# Editing a minibinder against a Marinococcus HPr protein

The target is an HPr family phosphocarrier protein from Marinococcus.

Target sequence: MREVIVNIDSKQTISELSNLLQPFKAEVYLRKASEGNVQEINLKSFLGLVSTRLENGERVYLLAEGEDKEKALDAVEEYLS

Starting binder sequence: NSLRLEKEAIRETFIEALEFLQNFRADPRVTEEEKRTIDGFIAELASIQKDFIQGTASLDEIFERLRRLTRRMLRFKEEFDRRNQ

This is the structural model for those sequences.
């Protein structure tokens, strides 16, 4: 599990994350606090991505499952930082 | 360009959302009352799609409406799953 403070300057985050993750086999999840609960979203799903709004300064946690999970986490962490 | 990418993301979201709702509705454990709620989500999705196709709402408005709808329908599914574990 990796902790990231969101710092992005793009308005096409959904499309860019989807494209970034396409070459990886790992499933990648993001957890954040939302409305007094924990929201977990699958970053490879447009439905998941649209359901949340990432704001700069937010603390989020990245998890992954799969053979190439560390490389996938590296890529997402770099994009979100 | 960014406009093309935004429109593509919106189109993919419509596809995934409708598939999600239809599959959810088809679950034999879903009650008639829950089907009415799911049908409400489908109607909202169709309304957003109409405005997207006709260009009567900005893309920012379309995204925000999709965000609110998708959050409500996913939360409803989560509550359903919890009751039916």
């Amino acid at each position: 599990m990796r902790e990231v403070i969101v710092n992005i300057d793009s308005k096409q985050t959904i499309s860019e994350l989807s494209n970034l993750l396409q070459p990886f086999k790992a499933e990648v999840y993001l957890r954040k606090a939302s409305e007094g609960n924990v929201q977990e979203i699958n970053l490879k799903s447009f439905l998941g991505l649209v359901s949340t709004r990432l704001e700069n300064g937010e603390r989020v946690y990245l998890l992954a499952e799969g053979e190439d999970k560390e490389k996938a986490l590296d890529a997402v962490e770099e994009y979100l930082s | 360009n960014s406009l093309r990418l935004e429109k593509e993301a919106i189109r993919e979201t419509f596809i995934e959302a409708l598939e999600f709702l239809q599959n959810f509705r088809a679950d034999p454990r879903v009650t008639e009352e829950e089907k009415r709620t799911i049908d409400g989500f489908i109607a909202e999705l169709a309304s957003i799609q109409k405005d997207f196709i006709q260009g009567t709402a900005s893309l920012d408005e379309i995204f925000e409406r999709l965000r609110r709808l998708t959050r409500r329908m996913l939360r409803f599914k989560e509550e359903f799953d919890r009751r039916n574990q």

Every structure and binding verdict here comes from a computed prediction, not a measurement.

## 1. S2K, L5R, E64G

The starting binder is the first reference. In its N-terminal loop, Ser2 rests against target Gln12 and the Leu5 backbone hydrogen-bonds to target Ser15; Glu64, in helix 3, grazes target Arg53. This variant is a drop, predicted to bind worse. It finds no reliable pose. All three edits make the binder more positive, but their effects cannot be separated.

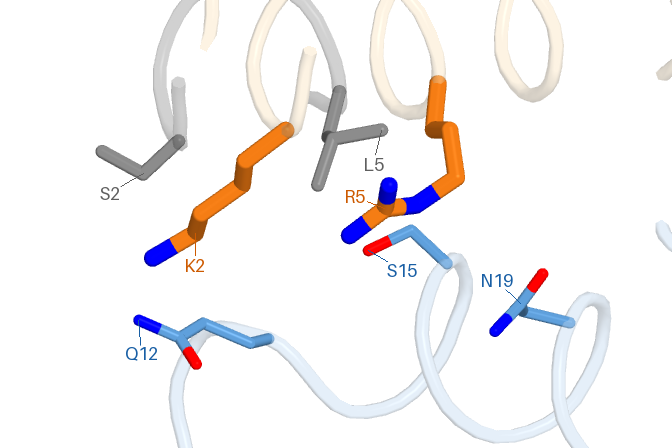
L5R and S2K near target Gln12, Ser15 and Asn19, with old side chains gray, new ones orange and target residues blue. Each close-up shows one of several predicted models, with close polar atoms joined by dashes; the text counts only contacts that most of the models share.

## 2. R36K

Binder Arg36, in helix 2, has no lasting contact with the target. With R36K, the binder is expected to bind about as strongly, and the reference stays. Lys36 also lacks a steady partner, so a swap that preserves charge probably matters little here.

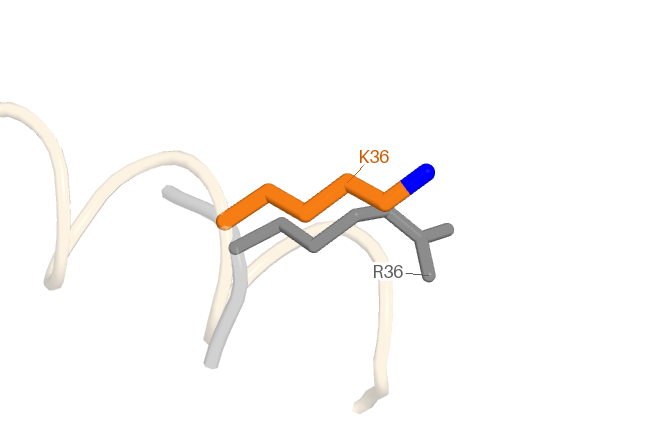
R36K, with no target residue near enough to draw.

## 3. R67K

Binder Arg67, in helix 3, lies against target Val50, Ser51 and Thr52. Predicted affinity for the R67K variant goes down, and Arg67 stays. The binder's placement becomes uncertain. Since the charge is unchanged, arginine's longer reach or flat guanidinium group may be what suits this surface.

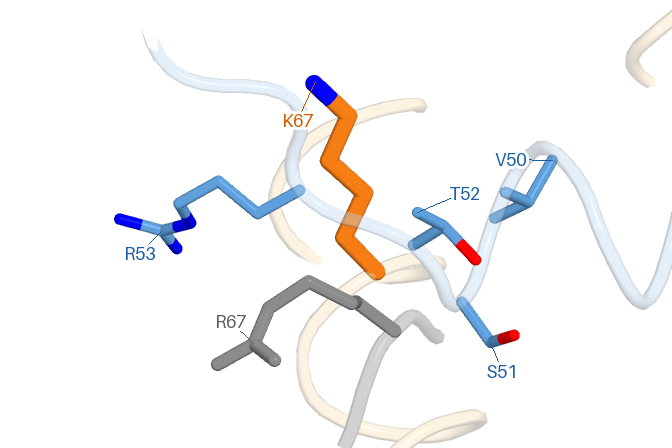
R67K beside target Val50, Ser51, Thr52 and Arg53.

## 4. T13F

Binder Thr13, in helix 1, touches target Val50. The T13F variant is a keeper, predicted to bind better, and becomes the reference.

Phe13 reaches target Phe46 and Leu47 as well as Val50, and its ring probably covers this hydrophobic patch better than a small, polar threonine. Elsewhere, binder Asn1 gains contact with target Asp9 and Ser10 and a backbone hydrogen bond with Asn56. In exchange, binder Arg67 loses its packing with target Val50, and binder Met73 and Leu74 lose theirs with target Leu47.

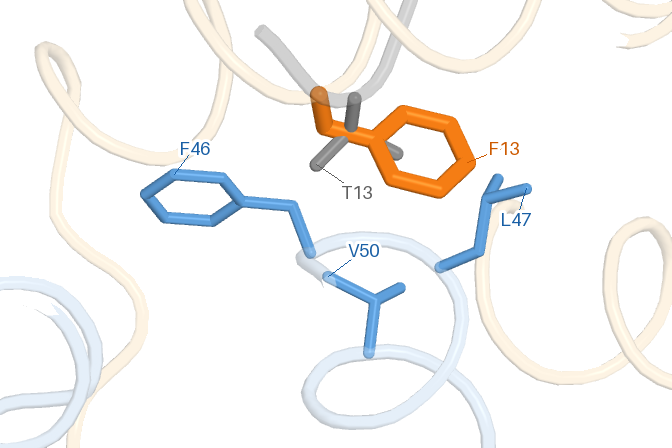
T13F beside target Phe46, Leu47 and Val50.

## 5. L3S

Leu3, in the binder's N-terminal loop, nestles among target Ile8, Gln12, Thr13 and Ile14. With L3S, the binder is expected to bind far less strongly, so the edit is discarded. No dependable pose emerges. Serine is probably too small and polar to replace leucine between the two target isoleucines.

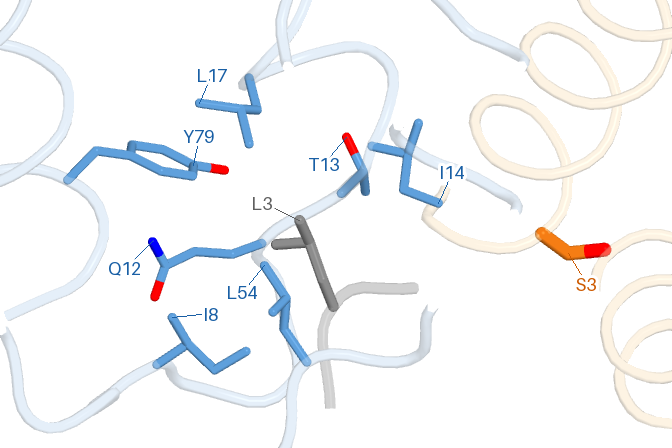
L3S overlaid on the reference pose, near target Ile8, Gln12, Thr13 and Ile14.

## 6. E12R

Binder Glu12, in helix 1, leans on target Phe46. Predicted affinity for the E12R variant falls sharply, and Glu12 stays. The complex has no settled arrangement. Arginine's bulk or reversed charge may be unwelcome, though the contact with an uncharged ring does not explain so large a loss.

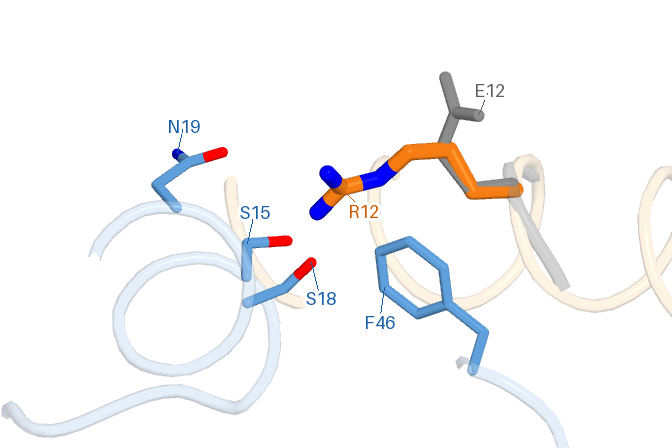
E12R overlaid on the reference pose, near target Ser15, Ser18, Asn19 and Phe46.

## 7. L3R

This edit puts arginine in place of binder Leu3, which contacts target Ile8, Gln12, Thr13 and Ile14. The L3R variant is a drop, predicted to bind far worse. It cannot be placed reliably. Burying a charge here is likely costly, and together with L3S this suggests that the site needs a nonpolar side chain.

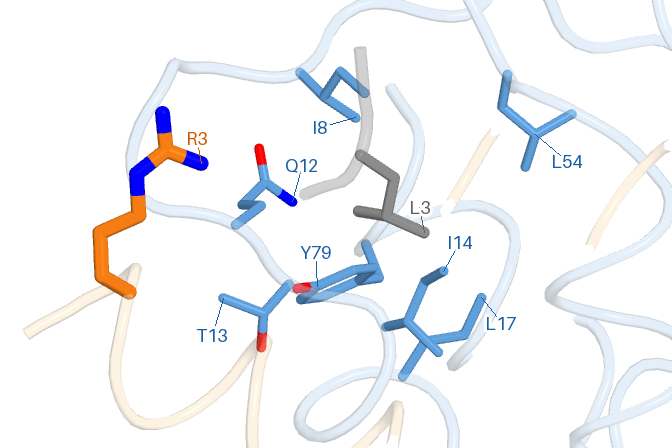
L3R overlaid on the reference pose, near target Ile8, Ile14, Leu17 and Leu54.

## 8. L3I, F13K, R71N, L74K

Binder Leu3 sits by target Ile8 and Ile14, and binder Phe13 covers target Phe46, Leu47 and Val50. In binder helix 3, Arg71 bonds to target Ser34, Glu35 and Gln39, while Leu74 brushes target Leu47. With these edits, the binder is expected to bind much less strongly, and none is kept. No trustworthy pose appears. Lysines facing the hydrophobic patch and a shortened residue 71 are both plausible causes.

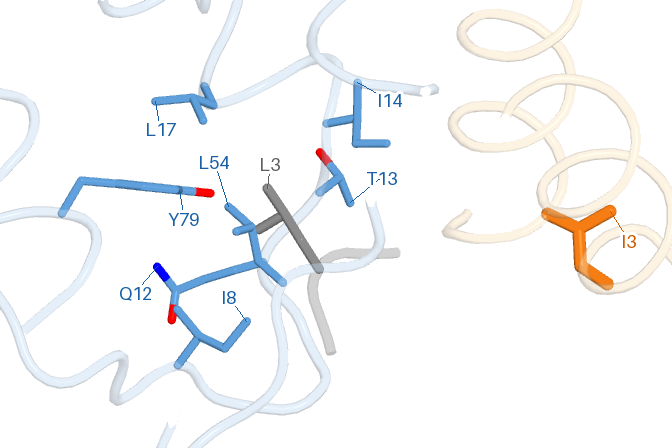
L3I overlaid on the reference pose, near target Ile8, Gln12, Thr13 and Ile14.

## 9. R4K, E6R, F63V, R67L

In the binder's loop, Arg4 pairs backbones with target Gln12 and Ile14, and Glu6 hydrogen-bonds to target Ser15. In its helix 3, Phe63 contacts target Ile14, Val50 and Arg53, and Arg67 lies along target Ser51 to Arg53. Predicted affinity goes down steeply, leaving the reference unchanged. The pose is unresolved. Losing an aromatic ring and a hydrogen-bond acceptor could each contribute.

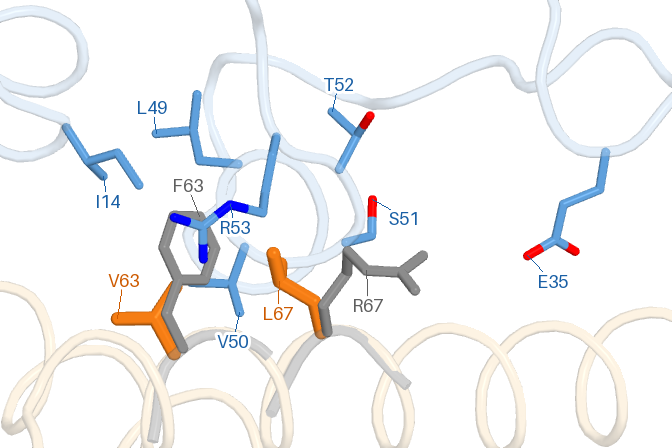
R67L and F63V overlaid on the reference pose, near target Ile14, Val50, Ser51 and Arg53.

## 10. L3V, E16K, F20Y, L66I

Binder Leu3 sits by target Ile8 and Ile14. In binder helix 1, Glu16 hydrogen-bonds to target Ser45 and the backbone of Phe46 and Leu47, while Phe20 touches target Leu47. Binder Leu66, in helix 3, skims target Val50. This variant is a drop, with far worse predicted binding.

The pose shifts. Binder Val3 has no steady contact, binder Asn1 detaches, and Lys16 touches target Phe46 without glutamate's hydrogen bonds. Tyr20 still meets target Leu47, Ile66 meets target Ser51, and binder Glu6 gains a salt bridge to target Arg53. Valine may be too short to anchor the loop, and lysine cannot accept bonds from backbone amides, but neither effect is isolated.

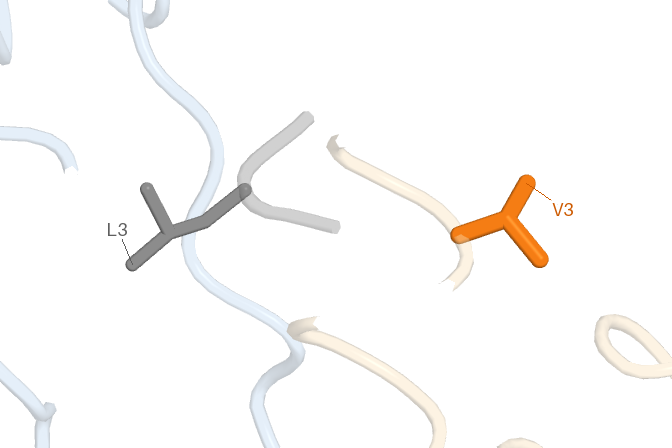
L3V with the old binder overlaid on the new pose and no target residue near enough to draw.

## 11. A17M, E64H, R71F

Binder Ala17, in helix 1, and Glu64 lightly touch target Leu47 and Arg53, respectively. Binder Arg71 forms a salt bridge with target Glu35 and hydrogen bonds with Ser34 and Gln39. So edited, the binder is expected to bind far less strongly, and the reference stands. No clear binding mode emerges. Phenylalanine cannot make arginine's polar bonds, a likely cost, though the other edits may share the blame.

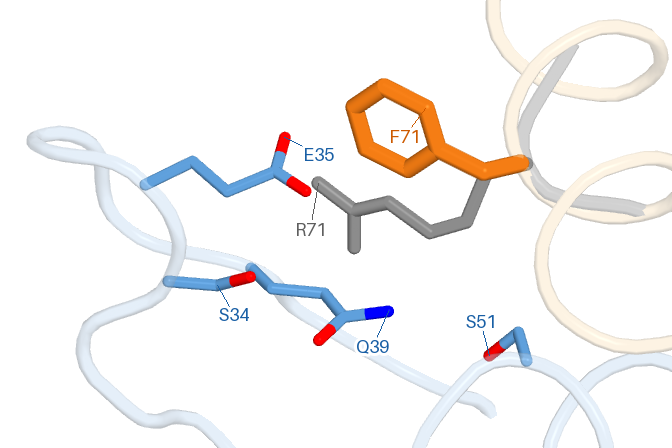
R71F overlaid on the reference pose, near target Ser34, Glu35, Gln39 and Ser51.

## 12. N1D, E12P, E16S, L74F

Binder Asn1 contacts target Asp9, Ser10 and Asn56. Binder Glu12 touches target Phe46, binder Glu16 bonds to target Ser45 through Leu47, and binder Leu74 grazes target Leu47. Predicted affinity goes down, and the edits are set aside.

Asp1 adds a hydrogen bond to the target Ser10 backbone, and Phe74 settles against target Leu47, Gly48 and Ser51. However, Pro12 loses steady contact, Ser16 only brushes target Leu47, and binder Arg4 loses its backbone bond to target Gln12. These losses probably outweigh the gains, and proline may also strain helix 1.

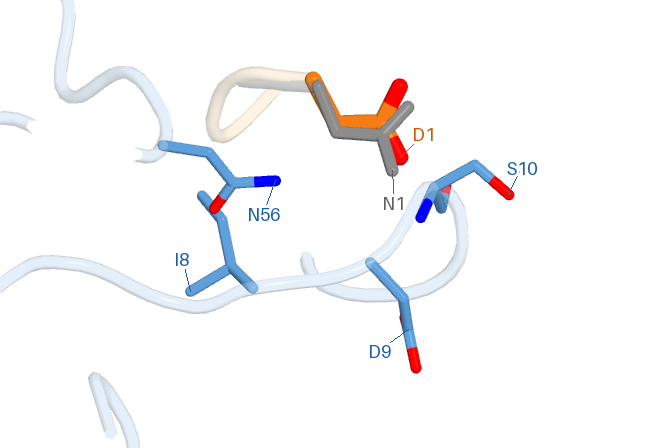
N1D beside target Ile8, Asp9, Ser10 and Asn56.

## 13. N1V, L5E, E6Q

In the binder's loop, Asn1 meets target Asp9, Ser10 and Asn56, Leu5 rests on target Ile14, and Glu6 bonds to target Ser15. This variant is a drop, modelled as binding far worse. Its position on the target is uncertain. A charge beside target Ile14, or a weaker acceptor facing Ser15, could loosen the loop.

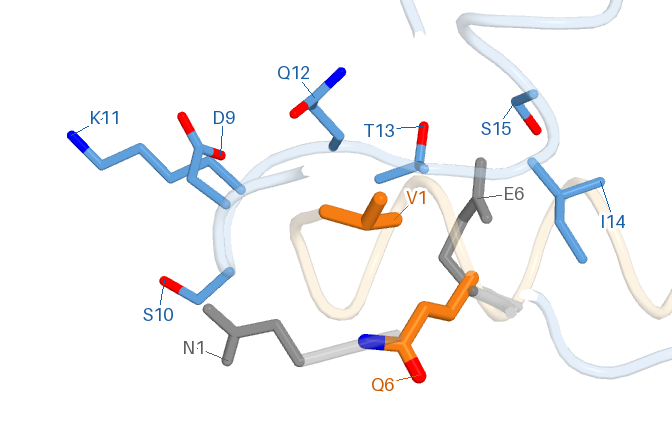
N1V and E6Q overlaid on the reference pose, near target Asp9, Ser10, Thr13 and Ser15.

## 14. N1S, E6D, E12D

Binder Asn1 touches target Asp9 and Ser10 and pairs backbones with Asn56. Binder Glu6 contacts target Thr13 and Ser15, and binder Glu12 contacts target Phe46. With these edits, the binder is expected to bind far more strongly, and it becomes the reference.

Ser1 keeps only the backbone bond, and Asp12 still touches target Phe46. Asp6 retains its bonds to target Ser15 and adds one to the Ile14 backbone. Binder Leu3 now packs against target Leu54, and the binder Ala9 backbone bonds to target Ser15. The shorter acid at position 6 may draw the loop closer, although no edit can be credited alone.

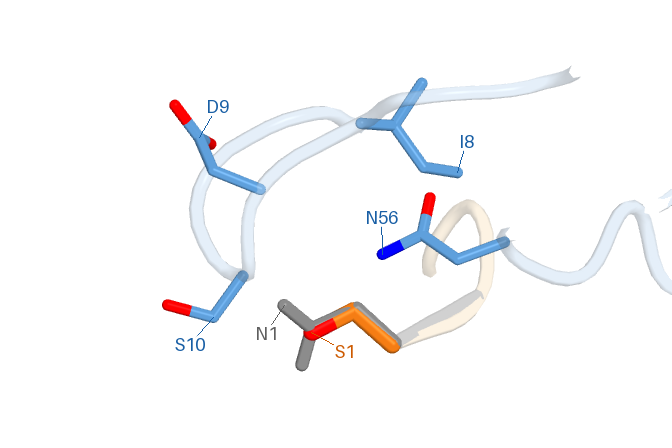
N1S beside target Ile8, Asp9, Ser10 and Asn56.

## 15. R71Y

Binder Arg71 bonds to target Ser34, Glu35 and Gln39 and lies against Ser51. Predicted affinity for the R71Y variant falls a long way, so Arg71 stays. Tyr71 manages only a hydrogen bond to target Glu35. Binder Arg67 comes near the like-charged target Arg53, and the binder's loop loses contacts with target Ile14, Leu54 and Glu55. Arginine's charge and multiple donors appear to steady the wider interface.

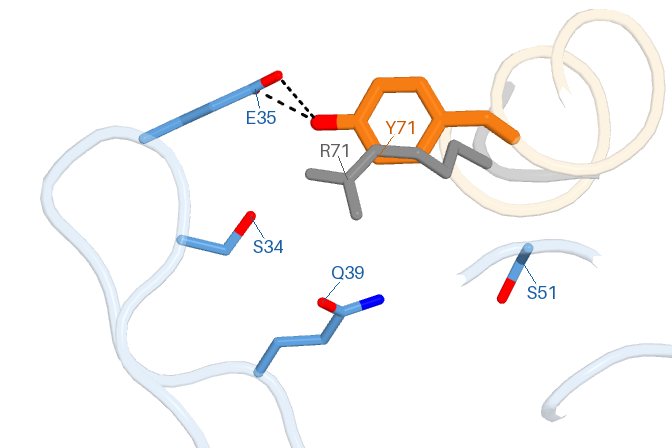
R71Y beside target Ser34, Glu35, Gln39 and Ser51.

## 16. I10V, D12E, F20Y, Q22R

In binder helix 1, Asp12 touches target Phe46 and Phe20 touches target Leu47, while Ile10 and Gln22 have no stable target partner. This variant is a keeper, predicted to bind better, and is the new reference. Glu12 and Tyr20 keep the same partners, and Val10 and Arg22 gain none, so the contacts do not explain the improvement. The return to glutamate suggests that Asp12 is not essential to the earlier gain.

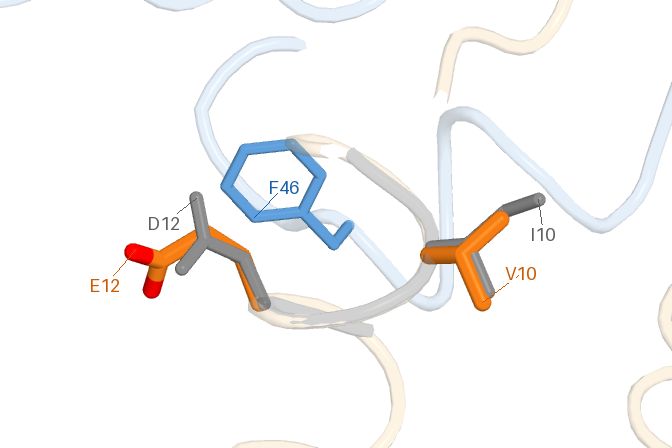
D12E and I10V with target Phe46.

## 17. S2F

Ser2, in the binder's loop, lies against target Glu55. With S2F, the binder is expected to bind about as strongly, and the edit is not carried forward. Phe2 touches target Arg53 as well as Glu55, but binder Asp60 loses its salt bridge and hydrogen bond to that arginine. The gain and loss may cancel.

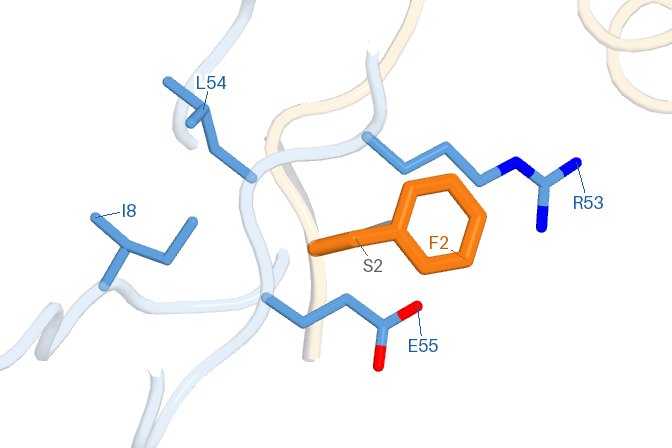
S2F beside target Ile8, Arg53, Leu54 and Glu55.

## 18. F63L

Binder Phe63, in helix 3, spans target Ile14, Val50 and Arg53. Predicted affinity for the F63L variant goes down sharply, and Phe63 stays. Leu63 only grazes target Val50. Binder Arg67 gains contacts with that valine, but the binder's loop loses contacts with target Leu54 and Glu55. Hydrophobicity alone seems insufficient: the ring probably fills a space that leucine cannot.

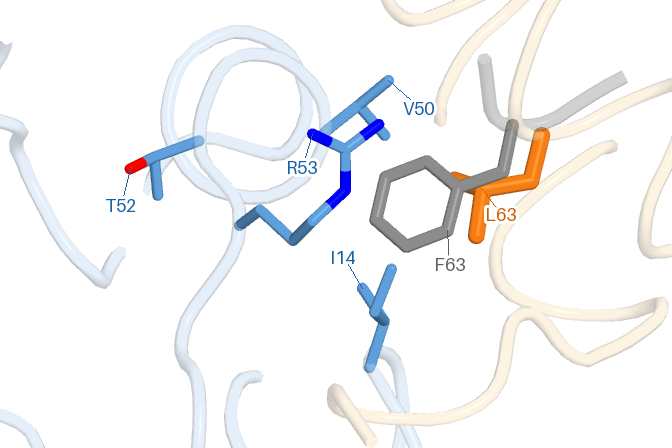
F63L beside target Ile14, Val50, Thr52 and Arg53.

## 19. R4K, E12L, E16F, R67Y

Binder Arg4 bonds to the target backbone at Ser10, Gln12 and Ile14. Binder Glu12 touches target Phe46, binder Glu16 bonds to target Ser45 through Leu47, and binder Arg67 rests on target Ser51 and Thr52. This variant is a drop, predicted to bind worse.

Lys4 loses the bond to target Ser10. Leu12 and Phe16 both touch target Phe46, but the hydrogen bonds from position 16 vanish. Tyr67 adds contact with target Arg53, which parts from binder Asp60, and binder Arg71 releases target Gln39. Nonpolar contact apparently fails to repay the lost polar bonds.

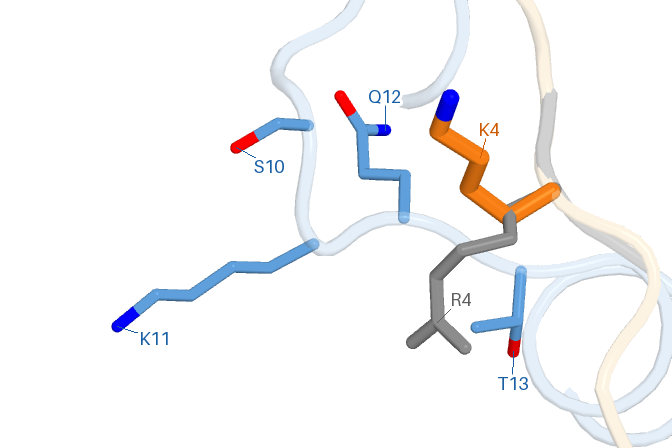
R4K beside target Ser10, Lys11, Gln12 and Thr13.

## Final design

The best design is variant 16, predicted to bind far better than the start, with a confidently modelled interface. It carries N1S, E6D, I10V, T13F, F20Y and Q22R.

Final binder sequence: SSLRLDKEAVREFFIEALEYLRNFRADPRVTEEEKRTIDGFIAELASIQKDFIQGTASLDEIFERLRRLTRRMLRFKEEFDRRNQ

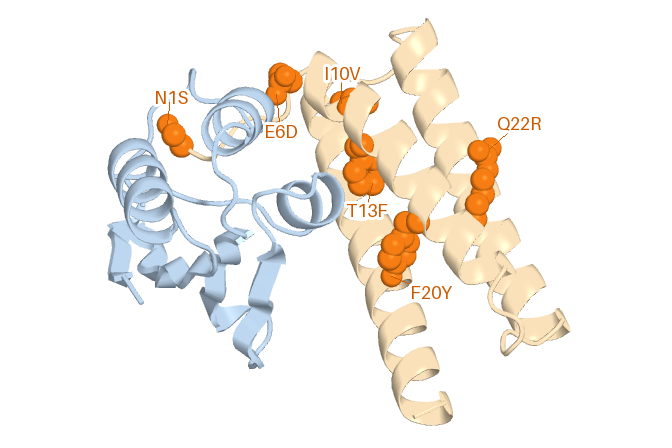
The final complex, with the target pale blue, the binder pale orange and side chains that differ from the start as orange spheres.

## What this target wants

The predictions favor three hydrophobic anchors on the binder: leucine at position 3 among target Ile8, Ile14, Leu17 and Leu54; phenylalanine at 13 over target Phe46, Leu47 and Val50; and phenylalanine at 63 against target Ile14, Val50 and Arg53. They also favor arginine at 71 for target Ser34, Glu35 and Gln39, and at 67 along target Ser51 and Thr52. Single edits support each of these choices.

On the less direct evidence of combined edits, they favor acidic side chains that accept hydrogen bonds from the target backbone: binder Asp6 at target Ser15, and binder Glu16 at target Phe46 and Leu47. The N-terminal loop also holds on through its own backbone at positions 1, 3 and 4.

The predictions argue against a small polar or charged residue at binder position 3, arginine at 12, a smaller side chain at 63, lysine at 67, and trading the polar bonds at 16 or 71 for aromatic bulk.